Variants of a minibinder against Protein S100

The target is Protein S100.

Target sequence: MATSDTQKAMAMLIATFHKYSGKEGDKLTLSKGELKELLSAELGDIFGKTTDKAALDKIFKDLDANADGSVDFQEYITLIACITMLCNEFFTGKK

Starting binder: LLPILYMLLIVLALRRGKVRDAEESLRGMAEDFGRDDDDVMRARNAIVRKFERNGMYRNARIFKRLFRRVYGAYKRRHGLPPHN

A model of the two together, with the target as the first chain:
């Protein structure tokens, strides 16, 4: 078990990826459907438009750099980092 | 309700050079959040700081130009005072 809040957060991010990637197909990557499910279930409250299919399709296309129809762990973490940085700037930045 | 999704879409689109996609997302942000000027301005400043912190100064300039045009047009259509 992680001994710090940061270690716990890292463990939770890892567990979340595998919760959705392990459902079908290649268990080490997220399909478009799995990514959509992950974002809707885990981040829907932050986004405010959890059912916007067109927006989720665009996110998937921007992350699928290899055009292989899937998102690996590195791309998922990069997305999470981007969202985290935008949230941090939004809440702590001046107008 | 927060404009985080639109902010993400704008950043991702501009990183890939997709200026029209970024403009479309910015229009969506203005339409959905434009009545709350404080939130739109926070989103604008957060996006600018994100690009500048990453050394992406061209993307910051492109975004500022798009924002002024798109949000300015939104405010004119709805009879709102100019901002910036």
């Amino acid at each position: 078990m992680a001994t710090s809040d940061t270690q716990k957060a890292m463990a939770m991010l890892i567990a979340t990826f595998h919760k959705y990637s392990g459902k079908e197909g290649d268990k080490l990557t997220l399909s478009k459907g799995e990514l959509k499910e992950l974002l809707s279930a885990e981040l829907g409250d932050i986004f405010g438009k959890t059912t916007d299919k067109a927006a989720l399709d665009k996110i998937f296309k921007d992350l699928d750099a290899n055009a292989d129809g899937s998102v690996d762990f590195q791309e998922y973490i990069t997305l999470i980092a981007c969202i985290t940085m935008l949230c941090n700037e939004f809440f702590t930045g001046k107008k | 309700l927060l404009p985080i999704l639109y902010m993400l879409l704008i950043v991702l689109a501009l990183r890939r050079g997709k200026v029209r996609d970024a403009e479309e997302s910015l229009r969506g942000m203005a339409e959905d959040f434009g009545r709350d000027d404080d939130d739109v301005m926070r989103a604008r400043n957060a996006i600018v700081r994100k690009f500048e912190r990453n050394g992406m100064y061209r993307n910051a300039r492109i975004f500022k130009r798009l924002f002024r045009r798109v949000y300015g047009a939104y405010k004119r259509r709805h009879g709102l005072p100019p901002h910036n």

All structures and changes in binding described here are computed predictions, not laboratory measurements.

The first variant makes three swaps in the binder: Val11 to Trp, Glu24 to Tyr and Arg49 to Tyr. Together they are predicted to weaken binding greatly. In the starting design, Val11 rests against target Leu86, while Glu24 and Arg49 form salt bridges with target Lys58 and Glu89, respectively. The variant cannot be placed reliably on the target. Lost charge pairs and added bulk are both plausible causes, and the starting design stays.

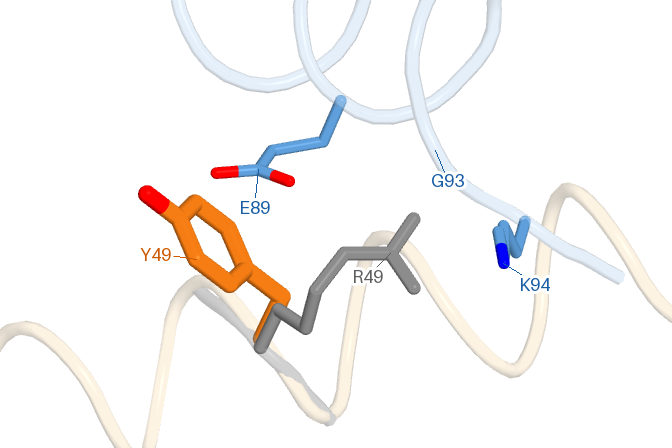
Arg49 to Tyr, laid onto the earlier pose, with the old side chain in gray, the new one in orange and target Glu89, Gly93 and Lys94 in blue. These views use one predicted model apiece and draw its polar contacts as dashes; the text counts only contacts that most of the models share.

The Val11 to Ile variant is predicted to bind less tightly than the best design so far. Either side chain reaches target Leu86 from the binder's first helix. Binder Ile4 gains a contact with that leucine, but the third helix loses contacts with target Leu86, Gly93 and Lys95. The extra carbon may shift how the helices sit.

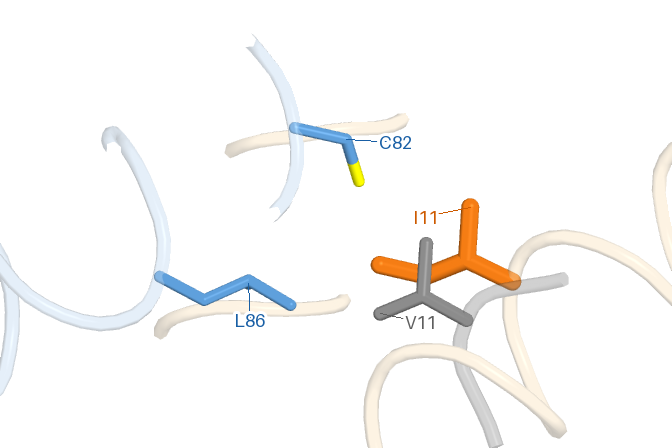
Val11 to Ile, beside target Cys82 and Leu86.

Following Asp38 to Glu, the modelled complex is about equally stable. This third-helix position still touches target Lys95 but loses its salt bridge to it, which suggests that the charge pair adds little. The swap is not kept.

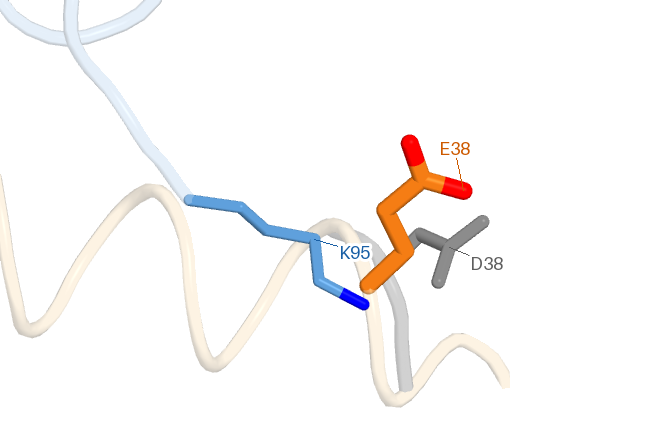
Asp38 to Glu, with target Lys95.

Swapping Asp21 to Gln is predicted to weaken binding sharply. Asp21, in the binder's second helix, has no steady contact with the target, and the variant's placement is uncertain, so the contacts do not explain the loss.

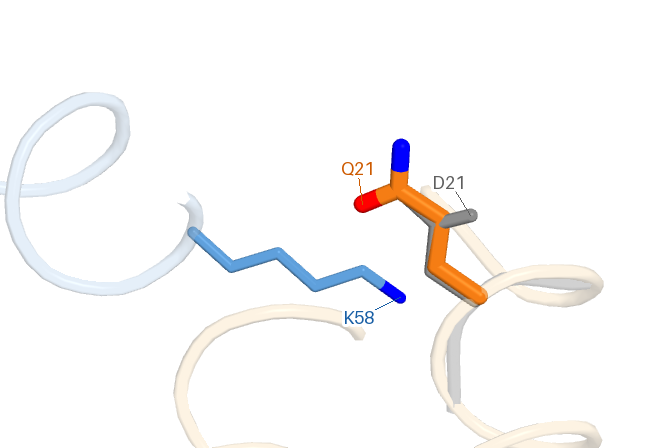
Asp21 to Gln, overlaid on the earlier pose near target Lys58.

The variant with Met7 to Phe, Ala43 to Gly and Arg49 to Lys is expected to bind far less tightly. Binder Met7 and Ala43 both lie against target Phe90, and Arg49 holds target Glu89 by a salt bridge and a hydrogen bond to its backbone. No dependable pose emerges after the swaps. Phe may crowd the site, Gly may loosen the helix and Lys offers fewer hydrogen bonds, but these effects cannot be separated.

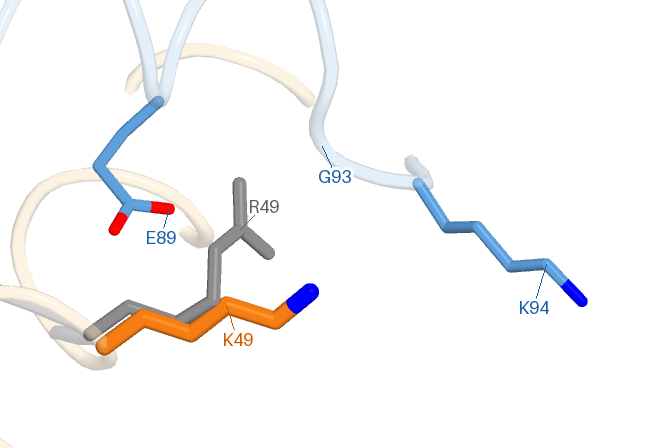
Arg49 to Lys, overlaid on the earlier pose with target Glu89, Gly93 and Lys94.

Following Leu8 to Ile, Leu12 to Ala and Arg42 to Tyr, the computed complex is much less stable. Leu8 originally sits in a hydrophobic patch made of target Ile59, Leu79, Cys82, Ile83 and Leu86. Binder Leu12 meets target Asp62, and Arg42 hydrogen-bonds to the target backbone at Phe90 and Gly93. The new contacts are uncertain, though both the nonpolar fit and those bonds could suffer.

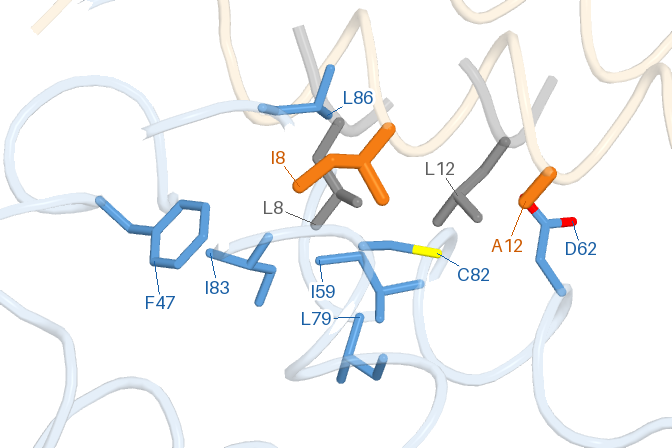
Leu8 to Ile and Leu12 to Ala, among target Phe47, Ile59, Asp62, Leu79, Cys82, Ile83 and Leu86.

Combining Pro3 to Ile, Ile4 to Met and Asp32 to Glu is predicted to weaken binding greatly. Before the swaps, Pro3 leans on target Phe90, Ile4 nestles among target Ile46, Phe47, Cys87 and Phe90, and Asp32 pairs with target Lys49. Afterwards the binder has no clear position. A poorer fit at the start of the first helix is possible, but no single swap can be blamed.

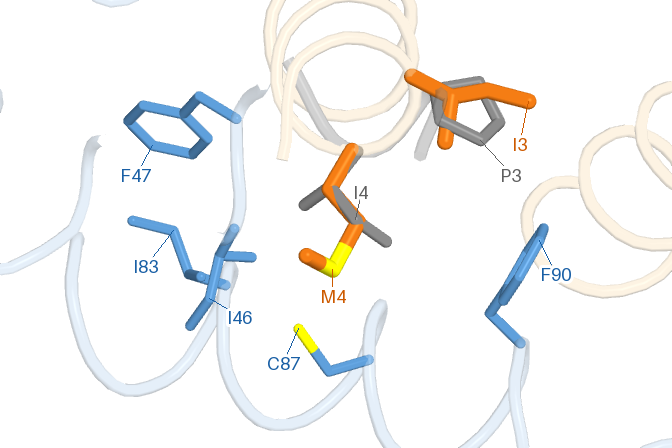
Ile4 to Met and Pro3 to Ile, overlaid on the earlier pose with target Ile46, Phe47, Ile83, Cys87 and Phe90.

The Ala46 to Tyr variant is expected to bind far less tightly than the best design so far. Ala46, in the third helix, lies directly against target Glu89. The variant gives no trustworthy pose, perhaps because a space that suits a methyl group cannot hold an aromatic ring.

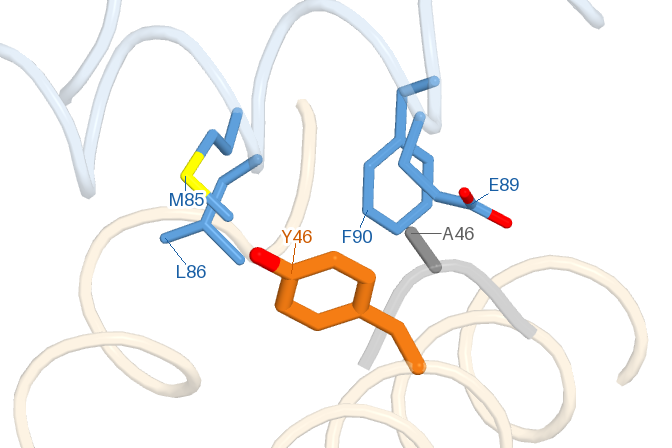
Ala46 to Tyr, with target Met85, Leu86, Glu89 and Phe90.

Following Met7 to Gln, the modelled complex is much less stable. Met7 covers target Leu86 and Phe90, whereas the contacts of Gln cannot be assigned. The side chains are similar in length, so the likely problem is a polar amide facing a surface that offers it no hydrogen bonds.

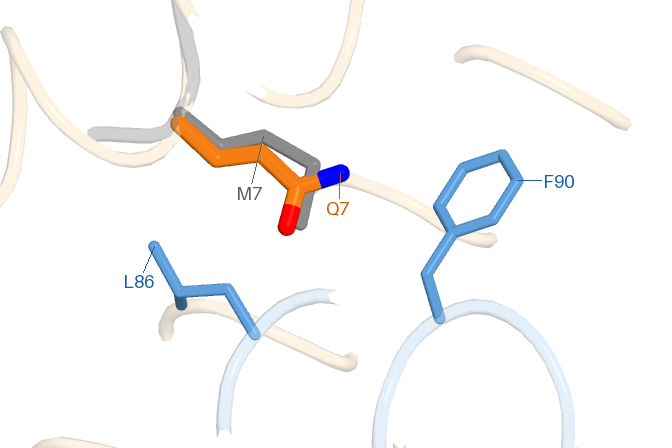
Met7 to Gln, overlaid on the earlier pose beside target Leu86 and Phe90.

Swapping Asp32 to Asn is predicted to leave binding about unchanged. The salt bridge from the second helix to target Lys49 disappears and no steady contact replaces it, so this pair seems dispensable. The swap is not carried forward.

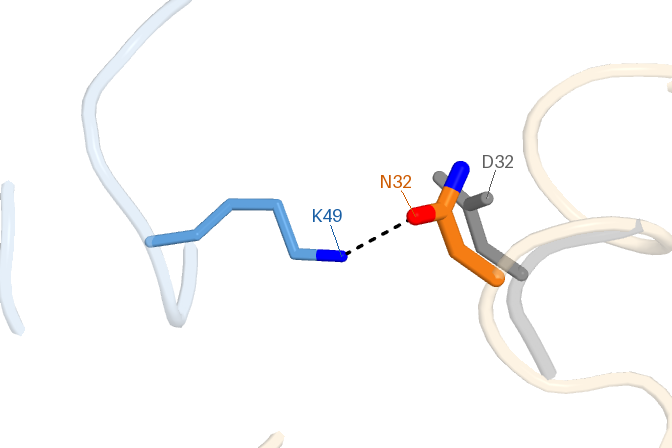
Asp32 to Asn, with target Lys49.

The Arg16 to Pro variant is expected to bind much more weakly. Arg16, late in the first helix, forms a salt bridge with target Asp62, and the variant has no reliable placement. Proline removes both the charge and a backbone hydrogen-bond donor that helices use, and either loss could matter.

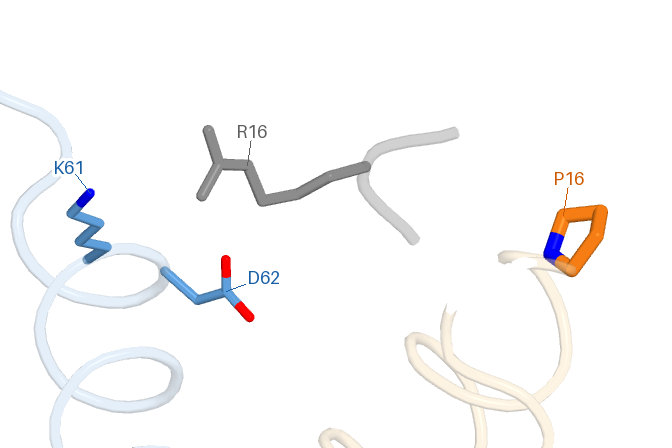
Arg16 to Pro, overlaid on the earlier pose near target Lys61 and Asp62.

Following Asp21 to Lys, the computed complex is far less stable. There is again no steady old contact or dependable new pose to explain it. Since both Gln and Lys fare badly, the negative charge may matter, either to the binder's fold or through attraction to nearby target lysines. The starting design remains the best design so far.

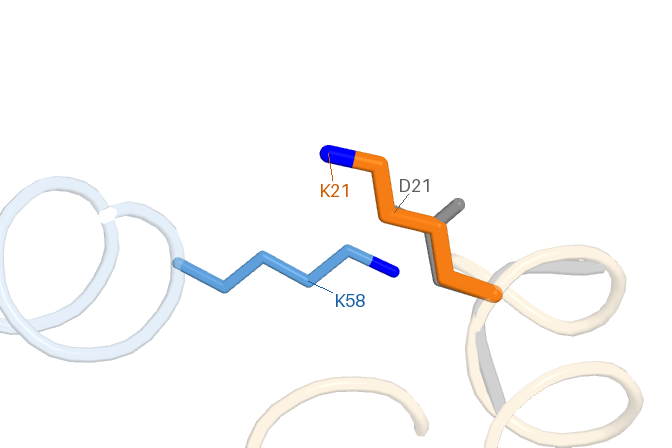
Asp21 to Lys, overlaid on the earlier pose near target Lys58.

Swapping Leu2 to Ser is predicted to strengthen binding. Leu2, in the binder's opening loop, lies against target Phe90 and Phe91, while Ser instead hydrogen-bonds to the backbone of target Ile46. Binder Ile4 now reaches target Phe91, Leu12 reaches target Ile59 and Lys50 reaches target Cys82, although Arg49 leaves target Gly93. The small hydroxyl side chain may anchor the loop and let the helices settle closer. Ser2 is carried forward.

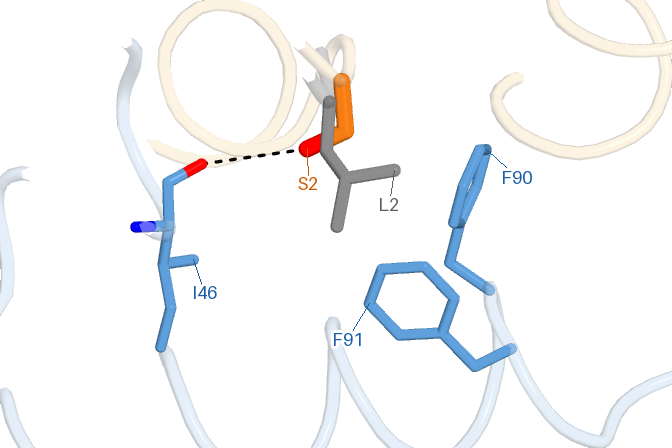
Leu2 to Ser, with target Ile46, Phe90 and Phe91.

The Leu1 to Asn variant is expected to bind more tightly than the best design so far. Leu1 rests on Gly48 in a target loop, whereas Asn only grazes target Gly48 and Lys49. These contacts do not explain the gain, though a polar residue may suit the chain end better. Asn1 is kept alongside Ser2.

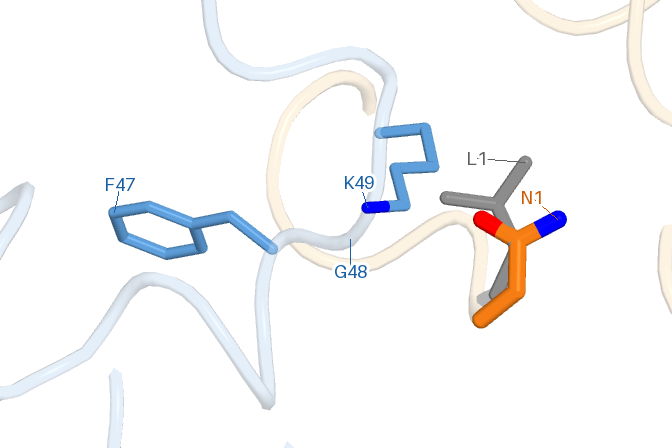
Leu1 to Asn, beside target Phe47, Gly48 and Lys49.

Following Leu12 to Trp, the modelled complex is much less stable. Leu12 touches target Ile59 and Asp62. Trp keeps the latter and trades the former for target Leu63, Thr78 and Cys82. Meanwhile binder Val11 loses target Leu86, and binder Lys18 loses its salt bridge with target Asp62, along with an unfavorable approach to target Lys61. The large ring seems to gain its contacts by displacing its neighbors, and Leu12 stays.

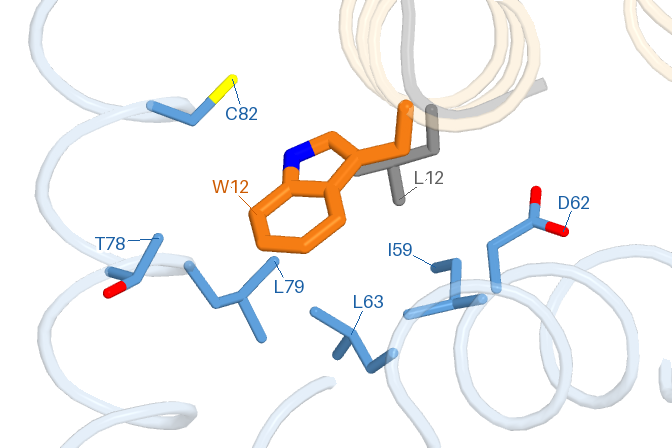
Leu12 to Trp, among target Ile59, Asp62, Leu63, Thr78, Leu79 and Cys82.

Combining Leu8 to Thr, Lys18 to His and Asp39 to Val is predicted to strengthen binding. Thr8 only brushes the hydrophobic patch that Leu8 occupied, and Val39 touches target Phe90 more lightly than Asp39 did. In a binder loop, His18 replaces the salt bridge to target Asp62 with a hydrogen bond, and the like-charge approach to target Lys61 is gone. Elsewhere, binder Val11 gains target Cys82, Ala46 gains target Phe90 and Leu12 loses target Asp62. Binder Asp21 now forms a salt bridge with target Lys61. Better charge matching around that lysine may outweigh the lighter packing, but no swap is tested alone. All three are carried forward.

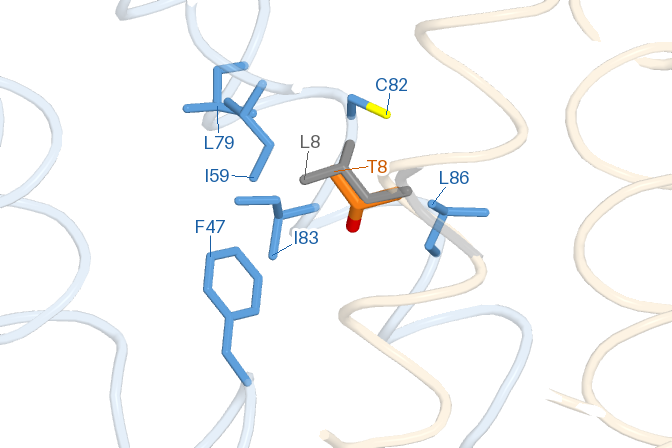
Leu8 to Thr, among target Phe47, Ile59, Leu79, Cys82, Ile83 and Leu86.

The Ser2 to Asn variant is expected to bind about as well as the best design so far. By now Ser2 hydrogen-bonds to the target backbone at both Ile46 and Phe47. Asn keeps the first bond, loses target Phe47 and touches target Phe91, apparently an even trade. Ser2 stays.

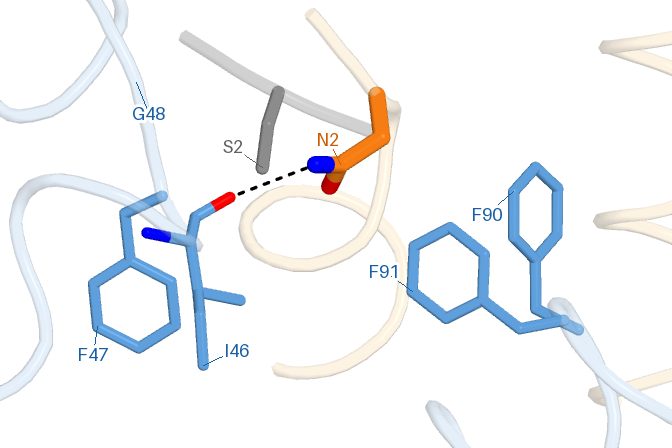
Ser2 to Asn, with target Ile46, Phe47, Gly48, Phe90 and Phe91.

The best design overall carries Leu1 to Asn, Leu2 to Ser, Leu8 to Thr, Lys18 to His and Asp39 to Val. It is predicted to bind far better than the start, with a confidently modelled interface.

Final binder: NSPILYMTLIVLALRRGHVRDAEESLRGMAEDFGRDDDVVMRARNAIVRKFERNGMYRNARIFKRLFRRVYGAYKRRHGLPPHN

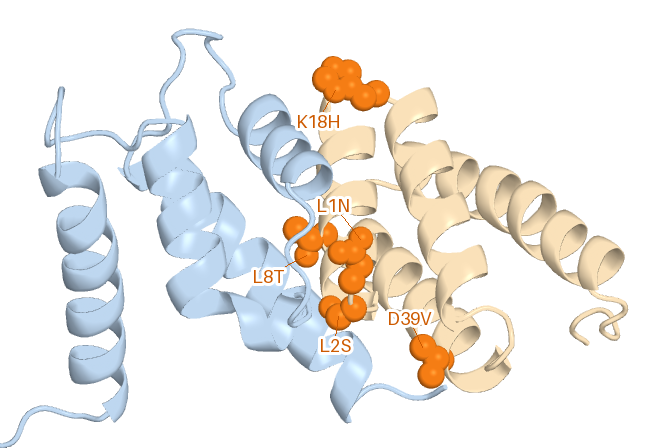
The whole final complex, with the target in pale blue, the binder in pale orange and the side chains that differ from the start as orange spheres.

Against this target, the predictions favor a hydrophobic face on the binder's first helix. Pro3, Ile4, Leu5, Met7, Leu9, Val11 and Leu12 together cover a target surface that includes Phe47, Ala55, Ile59, Leu86 and Phe90. Fit appears to count for more than size: Val is preferred to Ile at binder position 11 and Leu to Trp at 12, and Thr is accommodated at 8 in the company of other swaps. Ahead of this helix, small polar residues are favored, with Ser or Asn at position 2 bonding to the target backbone.

On the binder's third helix, the favored design keeps Ala43 and Ala46 small against target Phe90, while Arg42 and Arg49 bond to the target backbone and Arg49 and Arg53 pair with target Glu89. Opposite target Lys58, Lys61 and Asp62, it places acidic Glu24, acidic Asp21 and hydrogen-bonding His18, respectively. The salt bridges from binder Asp32 and Asp38 each look optional. The predictions argue against added bulk at binder positions 11, 12 and 46, a polar amide at 7, proline at 16 and loss of the acid at 21.